# Edits to an antibody Fv against a Rhodospirillales DUF1488 family protein

Target, a DUF1488 family protein from Rhodospirillales: MALTFLNETPVYNPDRETLRMVGIAASGHVVCRVTKPAILACEQVAEASPTQLLEIFSRHRDLFEKTAQQKYLTGGQQPDGSILIGS

Starting Fv, numbered sequentially along each chain: VH: QVQLVQSGAEVKKPGASVKLSCKASGFIFLLYDMSWVRQAPGQGLEWMGEIDPSDGETNYAQKFQGRVTITADTSTSTAYMELSSLRSEDTAVYYCARDLGGQIGGDGPLLLSGLGSWGQGTLVTVSS VL: DIQMTQSPSSLSASVGDKVTITCHASQGTSNRLAWYQQKPGKAPKPLIYAASNLASGVPSRFSGGGSGADYTLTISSLQPEDFATYYCQQQYKLPWTFGQGTKVEIK

All structures and binding outcomes here are computer predictions, and none has been measured.

## The heavy-chain loops

The first mutant, heavy L100D+Q103F, alters CDR-H3 of the starting design, which serves as the template. Heavy L100 only grazes target V11, while heavy Q103 lies loosely against target T9, P10, V11 and L54. Relative to the template, predicted binding deteriorates sharply. The mutant cannot be placed on the target with confidence, so its contacts are unknown. A carboxylate beside a valine may be costly to shield from water, and the phenyl ring may not fit, but the two effects cannot be separated.

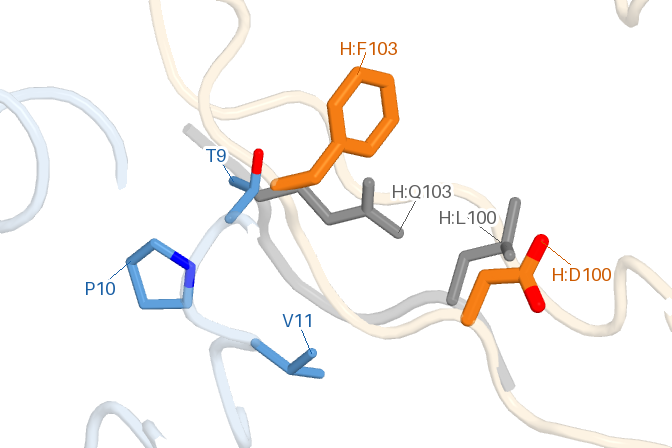
Heavy L100D+Q103F near target T9, P10 and V11, with old side chains in gray, new ones in orange and target residues in blue. Only one of the repeated predictions is pictured each time, with dashes for its possible hydrogen bonds; the text follows the consensus of the predictions, so the two can differ.

Heavy L31Y+P109G changes CDR-H1 and CDR-H3 together. Heavy L31 nestles among target E8, V11, R20, M21 and V22, with a backbone hydrogen bond to R20, and heavy P109 rests against target E55. The pair is expected to weaken binding greatly, and no reliable complex emerges. Tyrosine may be too large for the space that leucine fills, while glycine in place of proline could loosen CDR-H3.

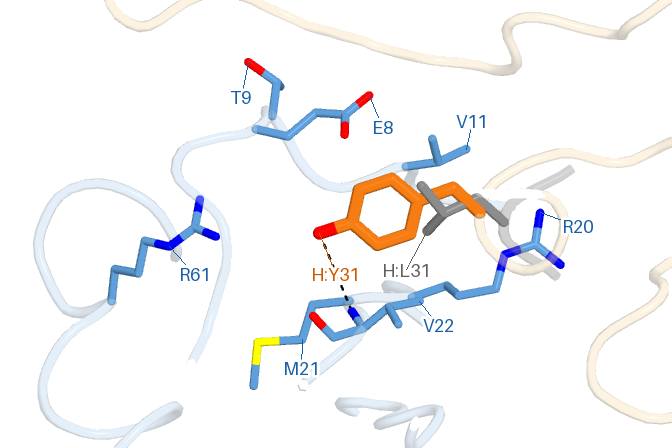
Heavy L31Y with target E8, T9, V11, R20, M21, V22 and R61.

Heavy G102R adds a long, charged side chain to a CDR-H3 residue whose backbone hydrogen-bonds to the backbone of target Y12. For the binder carrying it, the modelled association is strongly disfavored relative to the template. Its position on the target is uncertain, but this edit alone accounts for the loss. The largely nonpolar surroundings probably cannot accommodate arginine's length and charge while the backbones stay paired.

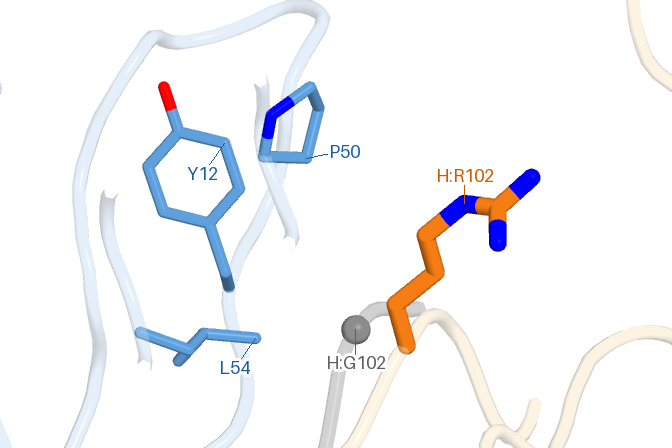
Heavy G102R beside target Y12, P50 and L54.

In heavy I28T+D52L, the replaced isoleucine of CDR-H1 touches target E8 and V22, and the replaced aspartate of CDR-H2 forms salt bridges with target R16, R20 and R33. These edits within the binding region are predicted to disfavor binding heavily, leaving no dependable binding geometry. Removing the acid at the center of an arginine cluster is a plausible cause, although the smaller, more polar threonine could also contribute.

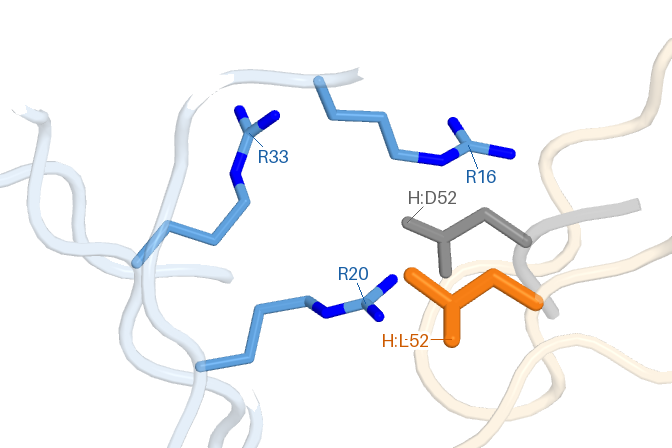
Heavy D52L amid target R16, R20 and R33.

Heavy G102R+L111F again replaces the glycine paired with target Y12, along with a CDR-H3 leucine that leans on target P50. The prediction is that this renders the binder far less potent than the template, and once more the complex is poorly defined. Because the arginine is damaging by itself, the mutant shows only that phenylalanine at heavy 111 does not rescue it.

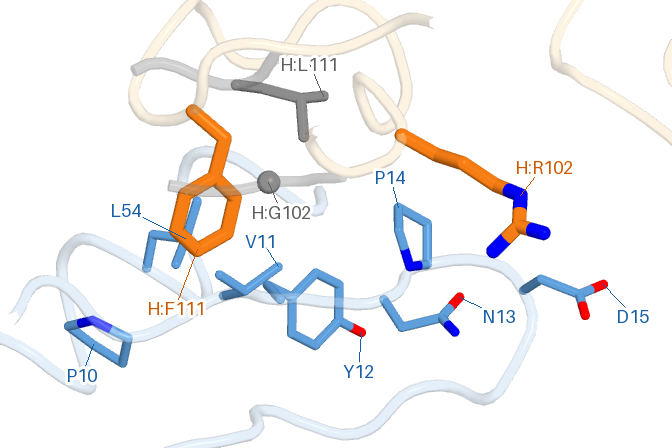
Heavy G102R+L111F, laid onto the template's pose, with target P10, V11, Y12, N13, P14, D15 and L54.

## CDR-H2, CDR-H3 and the light-chain edge

Heavy E57K+light L94S involves two peripheral residues: heavy E57 in CDR-H2 brushes target R16, and light L94 in CDR-L3 brushes target D15. Predicted binding persists essentially unchanged, and the template stays as it is. The lysine lies against target R16, bringing positive charges together, while the serine hydrogen-bonds to target D15. A small penalty and a small gain may cancel, or both positions may be too exposed to matter much.

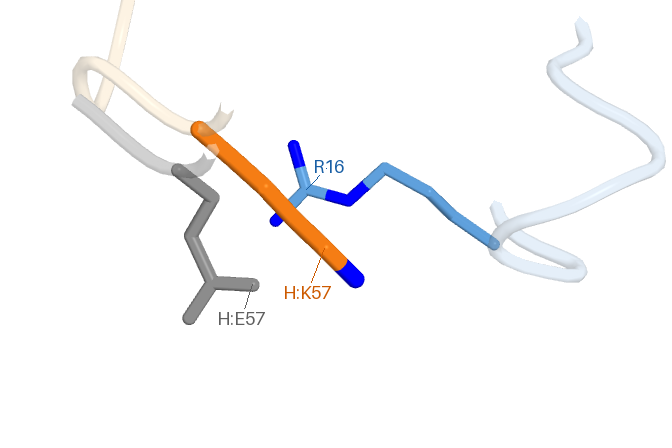
Heavy E57K next to target R16.

Heavy D55M removes a CDR-H2 acid that forms salt bridges with target R16 and R33 and also lies against R33. The edit is expected to improve binding, and the mutant becomes the template. Methionine keeps the close contact with target R33. Target R16, meanwhile, leaves heavy D52 and pairs with heavy D33 and E50, although heavy D33 also comes near the like charge of target D15. The bridges from heavy 55 thus appear dispensable when other acids can take up R16. Removing a negative charge near target D80 may help as well.

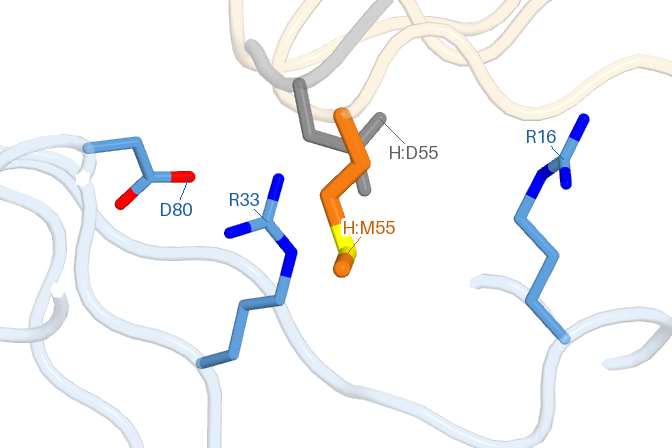
Heavy D55M with target R16, R33 and D80.

The next mutant is heavy S54Q+G102I. Heavy S54 touches target V31 and hydrogen-bonds to target R33, while heavy G102 offers only its backbone bond to target Y12. For the binder carrying both edits, the computed association is strongly favored over the template, and both are carried forward. Glutamine retains the V31 contact and reaches the backbone of target D80 with a hydrogen bond. Isoleucine preserves the Y12 pairing and adds nonpolar contact with target P14 and P50. Elsewhere, heavy I28 gains target H29, while heavy E57, I104 and P109 lose contacts with target R16, S58 and L54, respectively. Neither edit can be credited alone, but heavy 102 clearly has room for a side chain. The earlier difficulty with arginine therefore probably reflects its charge or length.

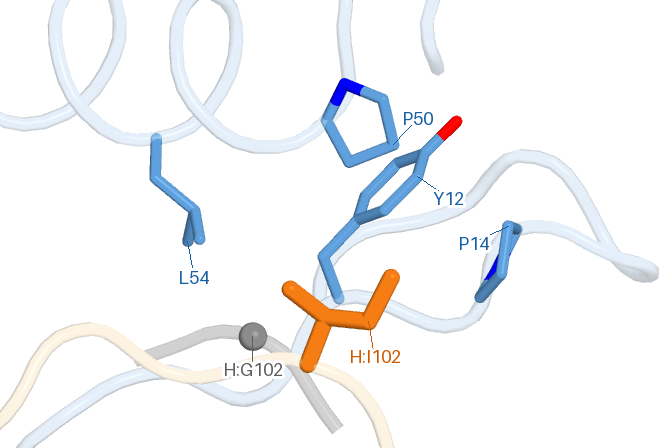
Heavy G102I among target Y12, P14, P50 and L54.

Heavy I104F+L110R edits CDR-H3, where I104 contacts target L54 and L110 has no persistent partner on the target. This pair is predicted to favor binding, and it joins the template. The phenylalanine spreads across the helical target residues T51, L54 and E55, whereas the arginine, like the leucine before it, makes no lasting contact. Broader coverage of the helix is the likelier explanation, though an indirect effect of the arginine on the loop is not excluded.

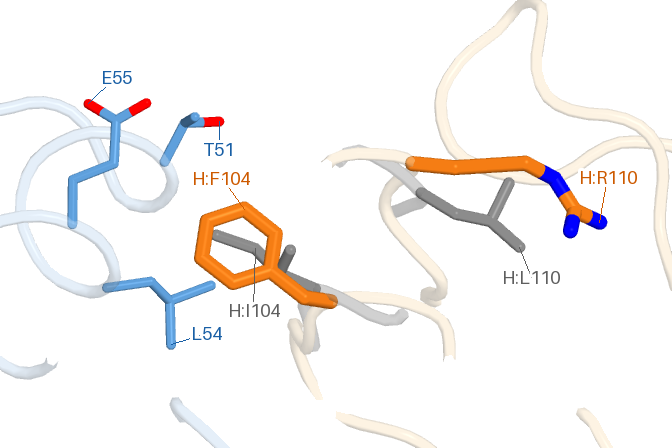
Heavy I104F+L110R with target T51, L54 and E55.

Heavy M55D+F104G replaces the methionine lying against target R33 and the ring covering target T51, L54 and E55. According to the model, this may render the binder less potent than the template, which is retained. The aspartate restores salt bridges to target R16 and R33 but sits close to the acidic target D80. Target R16 returns from heavy D33 and E50 to heavy D52, heavy Q54 gains contact with target R33, and heavy L30 loses its backbone bond to target R20. The glycine has only fleeting contact with target T9 and L54. Uncovering the helix is a likely cost, but aspartate is already less favorable than methionine alongside heavy D52, so both edits may contribute.

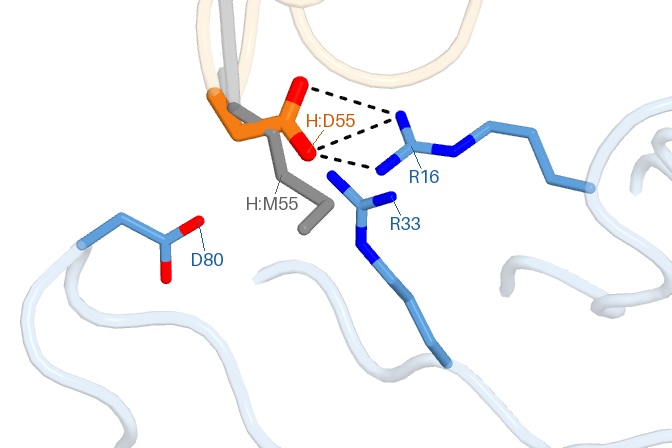
Heavy M55D beside target R16, R33 and D80.

## CDR-H1 and the target's strands

In heavy L30M+light L94E, the heavy-chain leucine touches target V31 and makes a backbone hydrogen bond to target R20, and the light-chain leucine now rests against target D15. Relative to the template, computed binding remains about the same, and the edits are not kept. Methionine contacts target H29 and V31 without the backbone bond, and glutamate stays against target D15 despite their like charges. Heavy D33 and E50 no longer crowd D15, though E50 loses its bridge to target R16. These shifts may offset one another. Together with the serine mutant, this suggests that light 94 is permissive.

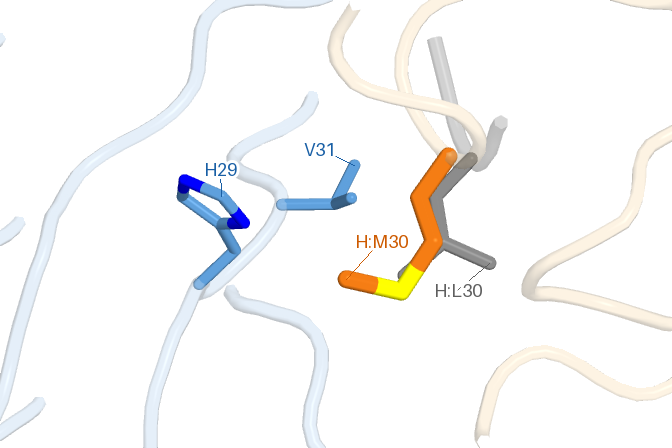
Heavy L30M alongside target H29 and V31.

Heavy Y32E exchanges an aromatic ring lying against target V11 for an acid. It is expected to weaken binding severely. The glutamate makes only glancing contact with target V11 and R20 and forms no salt bridge with that arginine. It probably gives up nonpolar contact while introducing a charge that lacks a partner.

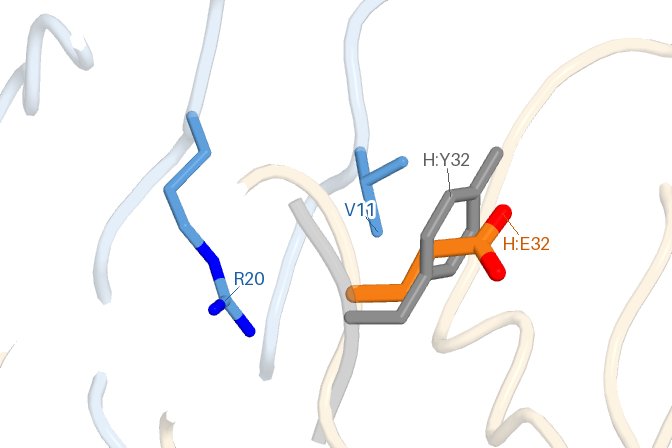
Heavy Y32E near target V11 and R20.

Heavy L31W enlarges the leucine that, in the present template, fits against target R20, M21 and V22. For this binder, the predicted association is strongly disfavored relative to the template. Tryptophan touches target E8 and V22 and makes a backbone hydrogen bond to R20, but it loses the snug fit against R20 and M21. Light R32 also loses contact with target P14. The indole seems too bulky to sit where leucine does, a reading consistent with the earlier mutant carrying tyrosine here.

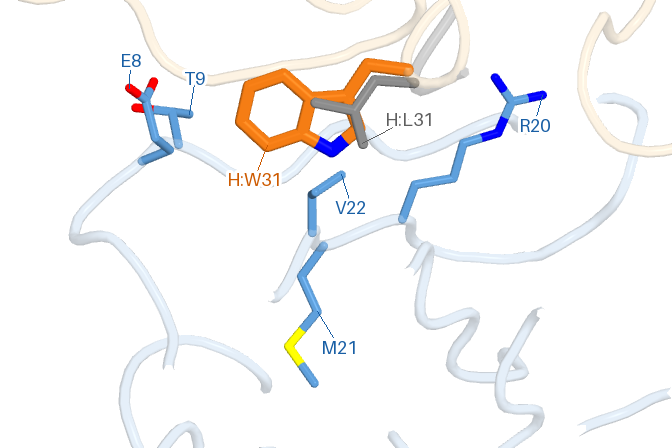
Heavy L31W with target E8, T9, R20, M21 and V22.

Heavy Y32T+L100E changes two neighbors of target V11, the tyrosine in firm contact and the leucine at the margin. These edits are modelled to disfavor binding markedly. Threonine still touches V11 and glutamate still skims it, so the contacts do not explain the loss. Both mutants with an acid at heavy 100 fare poorly, as do both without the ring at heavy 32. This suggests a preference for nonpolar bulk around target V11, although heavy 100 is never edited alone.

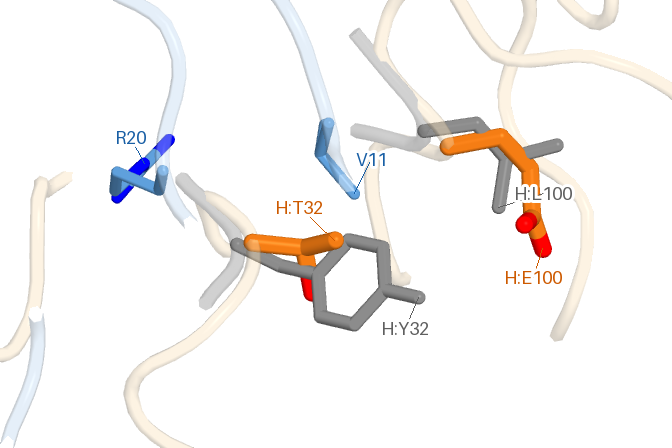
Heavy Y32T+L100E near target V11 and R20.

## CDR-H2 and the target's arginines

Heavy D52E+M55D lengthens the acid that bridges target R20 and R33 and replaces the methionine resting on R33. In the prediction, this renders the binder more potent than the template, and both edits are adopted. Glutamate reaches target R16, R20 and R33 together and also lies along R20. The aspartate pairs with R16 and R33, still close to target D80. Heavy D33 is no longer near target D15, heavy L31 trades target M21 for V11, and heavy L30 loses its backbone bond to target R20. The longer acid may organize the arginines so that an aspartate at heavy 55 becomes acceptable, but the glutamate is not examined on its own.

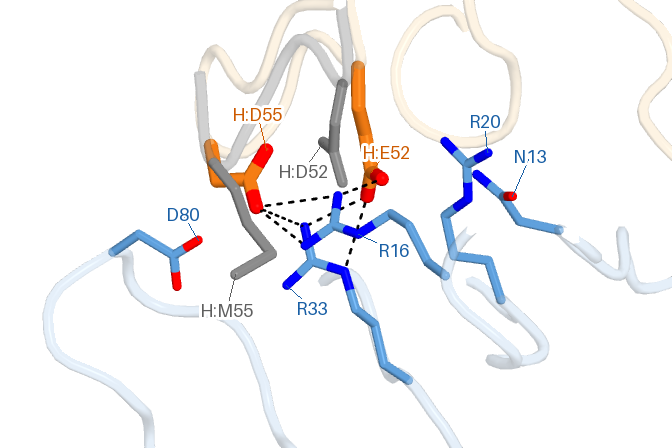
Heavy D52E+M55D with target N13, R16, R20, R33 and D80.

## The interface as a whole

This last template is the best design overall, with a confidently modelled interface and predicted binding far stronger than at the start. It carries heavy D52E+S54Q+G102I+I104F+L110R, with heavy 55 back at aspartate and the light chain unchanged.

Final Fv: VH: QVQLVQSGAEVKKPGASVKLSCKASGFIFLLYDMSWVRQAPGQGLEWMGEIEPQDGETNYAQKFQGRVTITADTSTSTAYMELSSLRSEDTAVYYCARDLGIQFGGDGPRLLSGLGSWGQGTLVTVSS VL: DIQMTQSPSSLSASVGDKVTITCHASQGTSNRLAWYQQKPGKAPKPLIYAASNLASGVPSRFSGGGSGADYTLTISSLQPEDFATYYCQQQYKLPWTFGQGTKVEIK

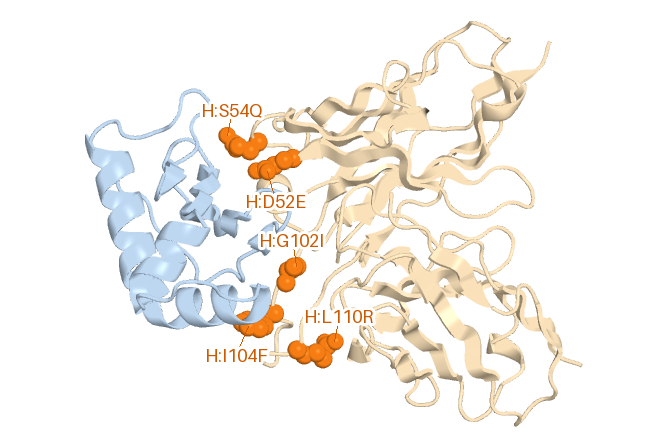
The whole final complex, with the target in pale blue, the binder in pale orange and side chains that differ from the start as orange spheres.

The predictions favor a binder that meets target R16, R20 and R33 with acids, centered on glutamate at heavy 52 and supported by heavy D33, D55 and E57. The choice at heavy 55 depends on context: methionine is preferred beside heavy D52, whereas aspartate works beside heavy E52. Glutamine at heavy 54 extends this region to the backbone of target D80.

The rest of the interface is mostly nonpolar. Over the strand residues V11 and V22 of the target, the models favor leucine at heavy 31 and tyrosine at heavy 32. They also favor a compact hydrophobic residue at heavy 102 that keeps the backbone bond to target Y12 while reaching P14 and P50, and an aromatic ring at heavy 104 across target T51, L54 and E55. Several of these preferences rest on paired edits. Heavy 30, heavy 57 and light 94 appear more tolerant.

The predictions argue against arginine at heavy 102, large rings at heavy 31 and acids beside target V11. Less certainly, they also argue against removing the charge at heavy 52 or the side chain at heavy 104.